Side-chain choices for a minibinder against an MpsC domain protein

This site asks a binder to cover hydrophobic side chains spread across several helices while accommodating the charged and polar groups beside them. It belongs to the Na+-translocating membrane potential-generating system MpsC domain-containing protein from Bacillales.

Target sequence: MKKQYPAGVLKQEIIKIYNSINQEIFGMGIKSQKIEISGDKAFIFATHKRIPALKILDESNRGLTANVDVLIMEANKRMLKEQVEKTLGLEVKLVLKDYDPVTEFSGTVILFKEELDLI

Starting minibinder, 63 residues: HESPEVRIQKRIQRRAIKLLKKVIAAKKQAVAESSGDNEFPIEAIELKEEILAAMQNRLAALN

This is the structural model for those sequences.
Amino acid sequence: MKKQYPAGVLKQEIIKIYNSINQEIFGMGIKSQKIEISGDKAFIFATHKRIPALKILDESNRGLTANVDVLIMEANKRMLKEQVEKTLGLEVKLVLKDYDPVTEFSGTVILFKEELDLI
Amino acid sequence: HESPEVRIQKRIQRRAIKLLKKVIAAKKQAVAESSGDNEFPIEAIELKEEILAAMQNRLAALN
């Protein structure tokens, strides 16, 4: 049995999941965010503070913090995919995510296995 | 004889490690006091412990 979602409800549910995960990883709330859903994709654009310990290291040890950013992005993508599938019953093909510590800007794409059945 | 640059890098690294240890301890305490679902908090703690290990390895490599 496949669930149908009003577009606004689906956006709010994905935002709740996104915010919960980012709060736990980054320790600070999201400063701003936008979500767009089109076809089989959700796009999330947000800003949030750099983890303070990494910010301290960014100027003097960017090689280390770049490697750490890979760890953060992989965990973030896994948690988002798992929770979207668990909570919303949607199948996720993959999550793409990146974060720029200088501008503190984040971009996320959730690619679903099927076109979303929005109403 | 340690260069000034290495000495400064060690100081900065130790400060970052100290700050992250405090965050991890606070998050572990919050999980221990929670009666709810801790899946995300626990996974986030595990991630931070990996980050801490990387910082500690970097500090050790400066010797």

All structures and binding changes described here are computed from modelled interfaces, not measured.

The binder's first helix lies against target Pro52, Ala53, Ile56 and Leu57. Its second helix covers a hydrophobic surface that includes target Ile21, Ile25, Val68, Ile72 and Met79, flanked by the acidic Glu24 and Glu82. Each variant is built on and compared with the current lead, which at first is the starting design. Substitutions always refer to binder positions.

1. Lys48Leu/Ile51Phe is predicted to destabilize the complex severely. In the lead's second helix, Lys48 hydrogen-bonds to the backbone of target Glu24 and Ile25, while Ile51 rests against target Val68 and Ile72. Leucine has no side-chain donor and phenylalanine needs more room, but the variant cannot be placed reliably, and neither substitution can be blamed alone.

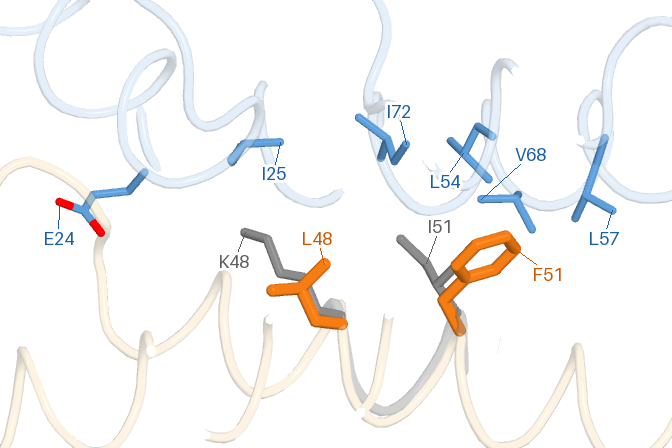
Lys48Leu/Ile51Phe overlaid on the lead's pose, with old side chains gray, new ones orange, and target residues, including Glu24, Ile25, Val68 and Ile72, blue. Only one of the repeated predictions is pictured each time, with dashes for its possible hydrogen bonds; only those that persist from model to model count as bonds in the text.

2. Phe40Asp/Leu47Phe is strongly disfavored by the calculation, which finds no dependable binding mode. Both original residues make hydrophobic contacts from the second helix: Phe40 with target Ile21, Met79 and Gln83, and Leu47 with target Ile25, Leu71, Ile72 and Ala75. Burying a carboxylate, crowding in a ring, or both could be responsible.

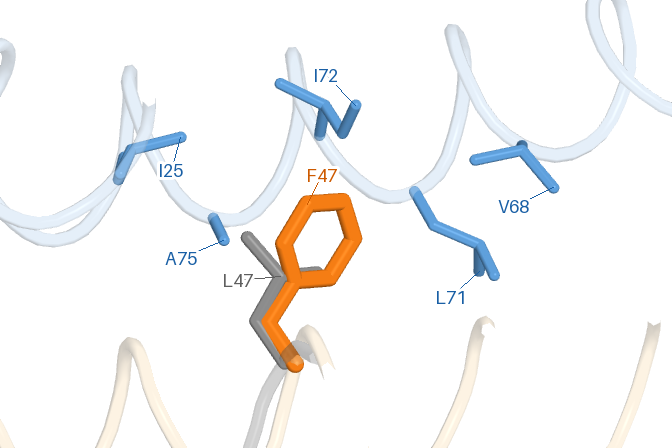
Leu47Phe overlaid on the lead's pose, among target Ile25, Leu71, Ile72 and Ala75.

3. Phe40Ile underperforms in silico by a wide margin. The side chain facing target Ile21, Met79 and Gln83 stays hydrophobic but changes from a flat ring to a shorter, branched shape. With no trustworthy model of the complex, the contacts do not explain why this costs so much in the starting design.

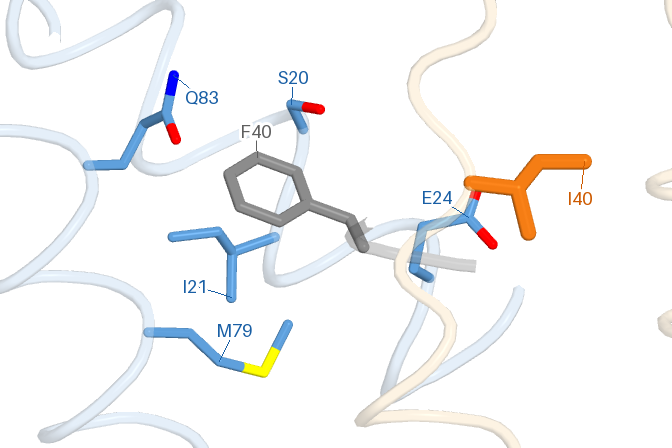
Phe40Ile placed on the lead's pose, near target Ile21, Met79 and Gln83.

4. Gln13Leu leaves predicted affinity essentially unchanged and is not kept. This first-helix position gives up a hydrogen bond to target Asn61 and gains nonpolar contact with target Leu57, plausibly an even trade. Binder Glu39 also no longer sits close to the like charge of target Glu82, without any net benefit.

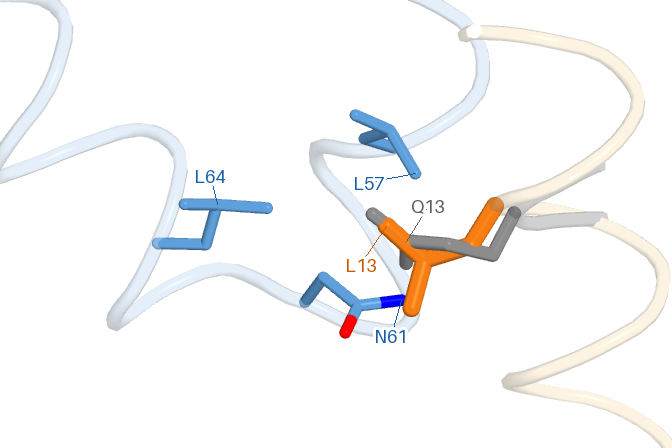
Gln13Leu beside target Leu57, Asn61 and Leu64.

5. With Lys48Trp, predicted affinity decreases. Tryptophan keeps the hydrogen bond to the backbone of target Ile25, loses the one to Glu24, and lies against target Ile25, Phe26, Ile51 and Ile72. Elsewhere, binder Lys27 exchanges its salt bridge to Glu24 for a backbone hydrogen bond, and binder Gln13 lets go of Asn61. The added packing apparently fails to repay these polar losses.

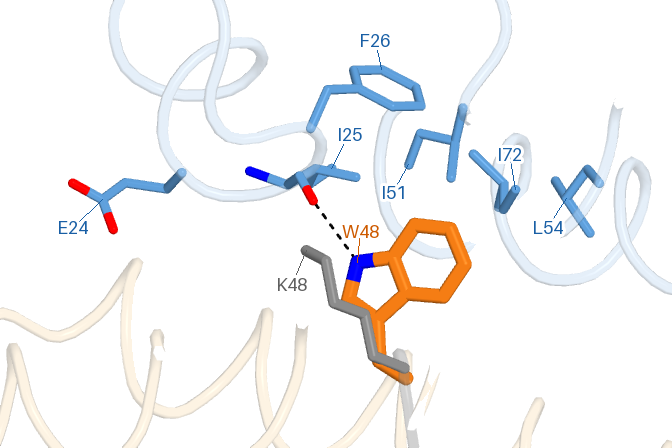
Lys48Trp with target Glu24, Ile25, Phe26, Ile51 and Ile72.

6. Phe40Ala is predicted to impair binding greatly, and no credible bound arrangement emerges. A methyl group is unlikely to span the surface that the ring covers on target Ile21, Met79 and Gln83, so lost hydrophobic burial probably contributes.

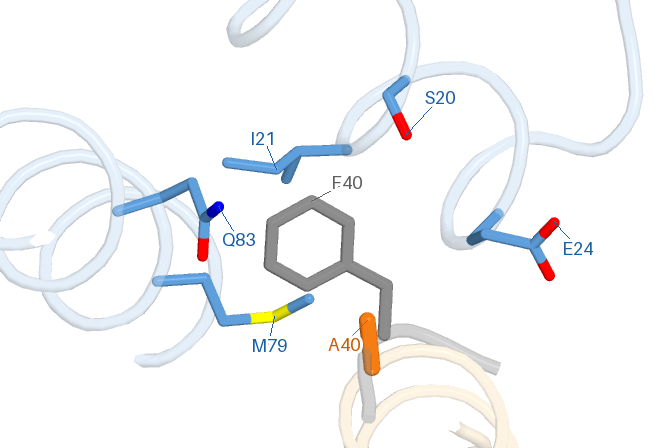
Phe40Ala superimposed on the lead's pose, facing target Ile21, Met79 and Gln83.

7. The calculation heavily disfavors Phe40Ser, leaving the binder's position uncertain. Serine is both small and polar, so it would be expected to leave target Ile21 and Met79 uncovered. Its hydroxyl brings no evident rescue, despite the polar target residues nearby.

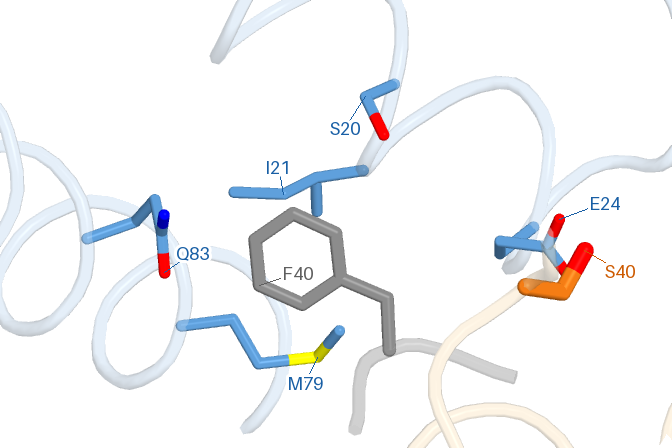
Phe40Ser shown in the lead's pose, with target Ser20, Ile21, Glu24, Met79 and Gln83.

8. Ile12Phe causes a large decrease in predicted affinity. In the lead, Ile12 on the first helix leans against target Ile56. Phenylalanine could in principle make a similar nonpolar contact, but the variant yields no reliable complex, and the known contacts leave the loss unexplained.

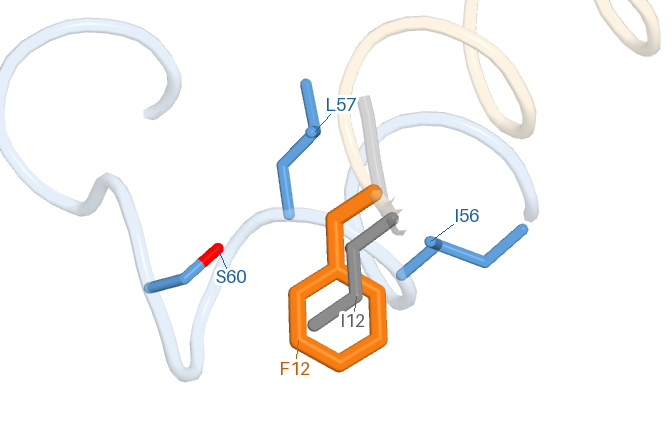
Ile12Phe next to target Ile56, Leu57 and Ser60.

9. Ala16Val/Glu43Leu is predicted to destabilize the complex greatly, with no well-defined docking. Ala16 on the first helix nestles among target Ala53, Ile56 and Leu57, where a branched side chain may not fit. Glu43 on the second touches target Met79 and lies near Glu82. Leucine would remove that charge repulsion, but its own effect cannot be separated from that of valine.

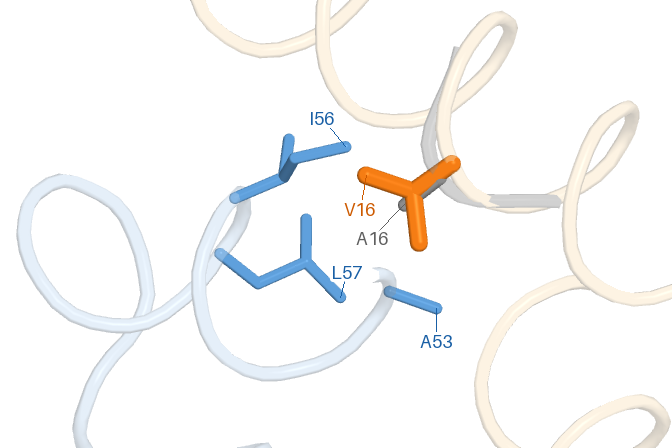
Ala16Val overlaid on the lead's pose, against target Ala53, Ile56 and Leu57.

10. Leu19Met/Lys48Arg underperforms the current lead in silico. Both substitutions are conservative: Met19 on the first helix still meets target Pro52 and Ala53, and Arg48 still bonds to the backbone of target Glu24 and Ile25. The hydrogen bond from binder Gln13 to target Asn61 disappears, but variant 4 tolerates that loss, so the contacts offer no clear cause.

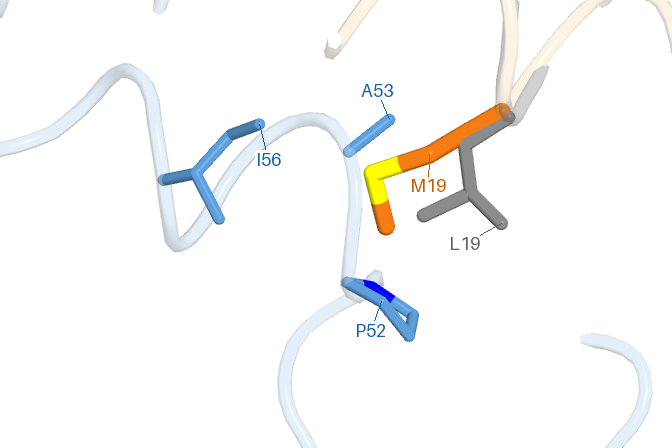
Leu19Met alongside target Pro52, Ala53 and Ile56.

11. Gln13Leu/Glu43Gln is predicted to improve binding and becomes the current lead. Leu13 again trades the bond to target Asn61 for contact with Leu57. Gln43 keeps the contact with target Met79 while removing a negative charge beside target Glu82. Because Gln13Leu alone is neutral, the gain points to Glu43Gln, at least alongside Leu13, probably through relief of repulsion. Both substitutions are carried forward.

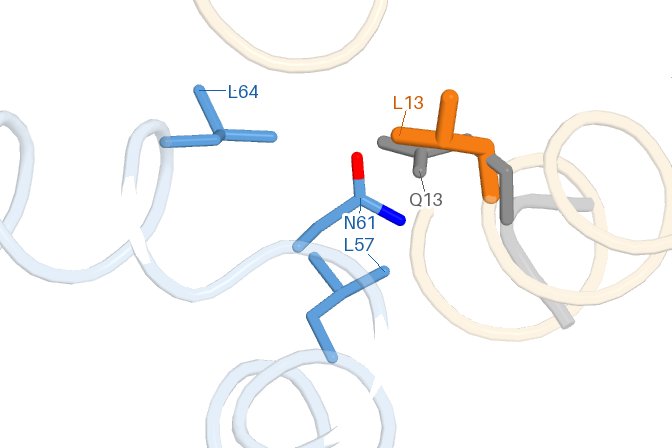
Gln13Leu with target Leu57, Asn61 and Leu64.

12. With Leu47Val, predicted affinity decreases sharply. Leucine reaches target Ile25, Leu71, Ile72 and Ala75, whereas valine, one carbon shorter, retains only Ala75. Binder Leu19 also loses touch with target Pro52. Hydrophobic character alone seems insufficient at position 47, where length and shape have to match the pocket.

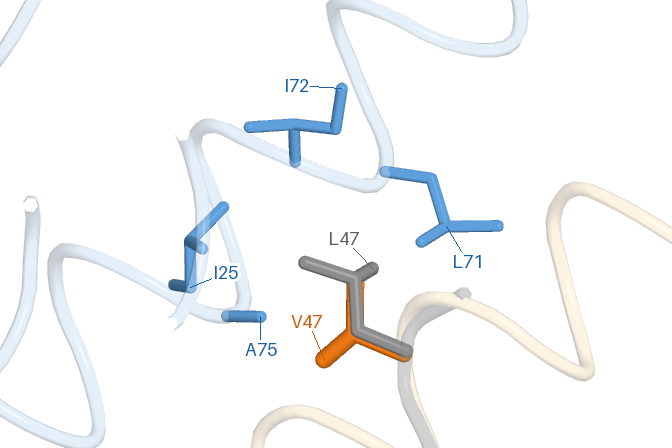
Leu47Val among target Ile25, Leu71, Ile72 and Ala75.

13. Ala16Met is strongly disfavored by the calculation, and no convincing complex results. In the current lead, the alanine methyl sits directly against target Ala53 and Leu57. A longer side chain probably holds the first helix away from that surface, an interpretation that also fits the valine in variant 9.

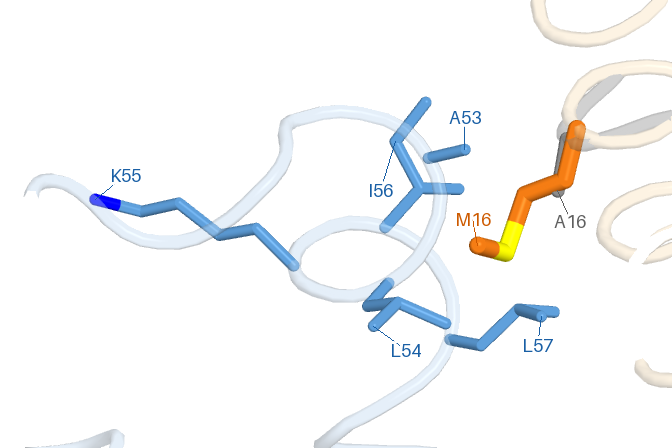
Ala16Met placed on the lead's pose, near target Ala53, Leu54, Ile56 and Leu57.

14. Ala16Met/Met55Val is predicted to impair binding, though less than Ala16Met alone. In the lead, Ala16 and the second helix's Met55 both contact target Ala53 and Leu57. Now Met16 keeps only Ala53, and Val55 merely grazes target Leu64. Other contacts shift as well: binder Gln9 bonds to target Asn61 and binder Ile12 reaches Leu57, while binder Leu19 leaves Pro52 and Ala53. Shrinking residue 55 may make room for Met16 without restoring the original fit.

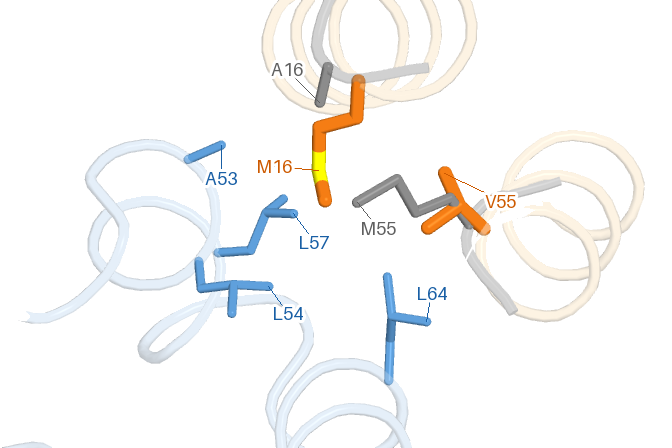
Ala16Met/Met55Val with the previous binder laid onto the new pose, beside target Ala53, Leu54, Leu57 and Leu64.

15. Phe40Ile, now made alongside Leu13 and Gln43, is predicted to stabilize the complex and is adopted into the current lead. Isoleucine retains the ring's contacts with target Ser20, Ile21 and Gln83, giving up Met79 and adding Glu24. Binder Glu39 gains a hydrogen bond to target Gln83, and binder Gln43 gains one to target Glu82, although binder Ala44 loses contact with Ile25. The smaller side chain may let these polar neighbors engage. In variant 3, residue 43 is still a glutamate facing Glu82, which could explain the opposite result there.

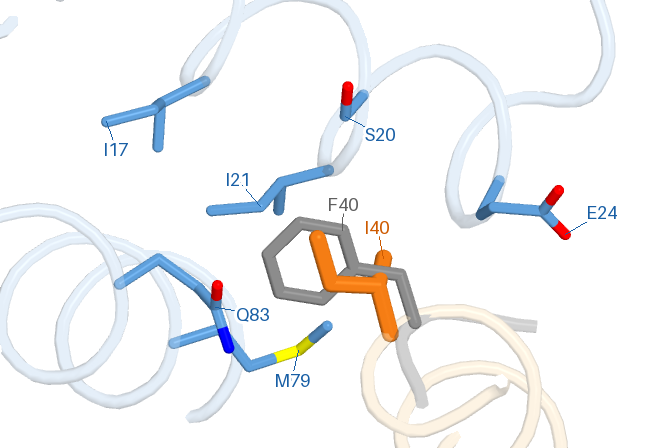
Phe40Ile surrounded by target Ser20, Ile21, Glu24, Met79 and Gln83.

16. Ile12Tyr performs about the same as the current lead in silico and is not retained. Tyrosine preserves the contact with target Ile56 and extends to Ser60. Binder Gln9 bonds to the Ser60 backbone, and both it and Leu13 touch target Asn61, yet these additions bring no predicted gain. Since tyrosine is tolerated in this background, ring size alone is unlikely to explain variant 8.

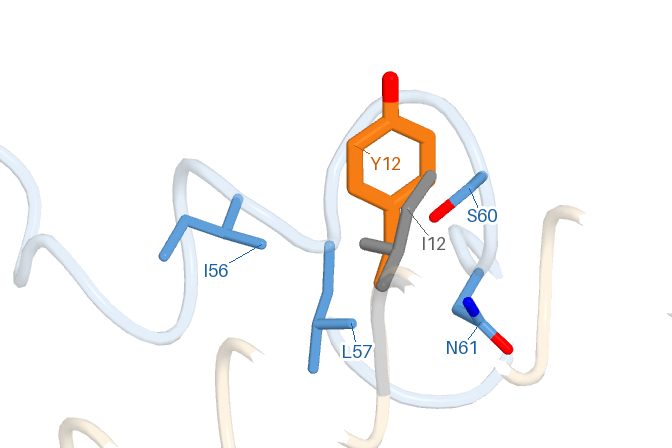
Ile12Tyr near target Ile56, Leu57, Ser60 and Asn61.

17. Ile51Trp is predicted to impair binding severely, so the lead stands. Tryptophan keeps the contacts with target Val68 and Ile72 and adds Ile25 and the target's own Ile51, but binder Met55 separates from target Ala53. The bulky indole may disturb neighboring packing, although this modest contact change does not fully account for so large a loss.

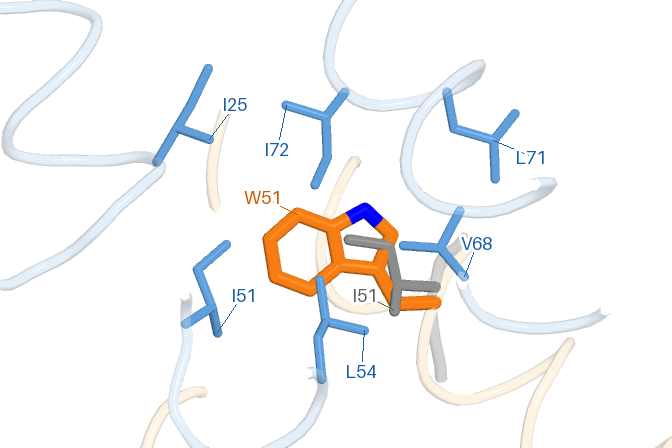
Binder Ile51Trp among target Ile25, Ile51, Val68 and Ile72.

The best design overall is variant 15, which carries Gln13Leu/Phe40Ile/Glu43Gln. It far outperforms the starting design in silico, and its interface is modelled with confidence.

Final sequence: HESPEVRIQKRILRRAIKLLKKVIAAKKQAVAESSGDNEIPIQAIELKEEILAAMQNRLAALN

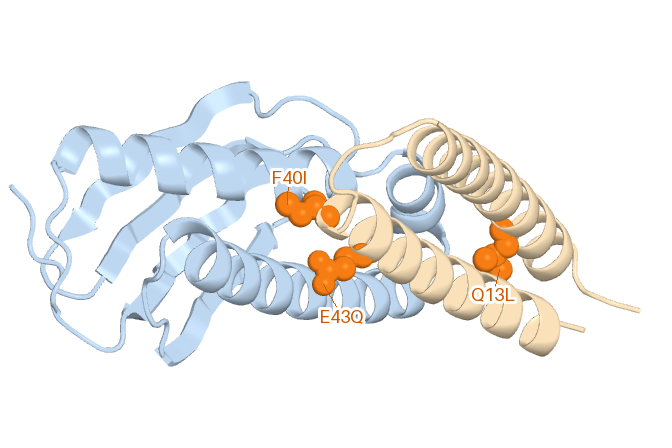
The whole final complex, with the target pale blue, the binder pale orange, and the Gln13Leu/Phe40Ile/Glu43Gln side chains as orange spheres.

Against this target, the predictions favor a closely fitted aliphatic core. On the binder's second helix, that means leucine at 47 to span target Ile25, Leu71, Ile72 and Ala75, and isoleucine at 51 against Val68 and Ile72. Shortening residue 47 is disfavored, as is every variant with an aromatic residue at either position. On the first helix, position 16 fares best as alanine, sharing target Ala53 and Leu57 with binder Met55. Position 13 accepts glutamine or leucine, and neither ring tried at 12 improves on isoleucine.

Around that core, the calculations prefer lysine at 48, bonded to the backbone of target Glu24 and Ile25, and a neutral amide over an acid at 43, next to target Glu82. Position 40 calls for a substantial hydrophobic side chain against target Ile21, with small or polar residues best avoided. Its preferred shape depends on the rest of the binder: phenylalanine is favored in the starting sequence, and isoleucine once Leu13 and Gln43 are present.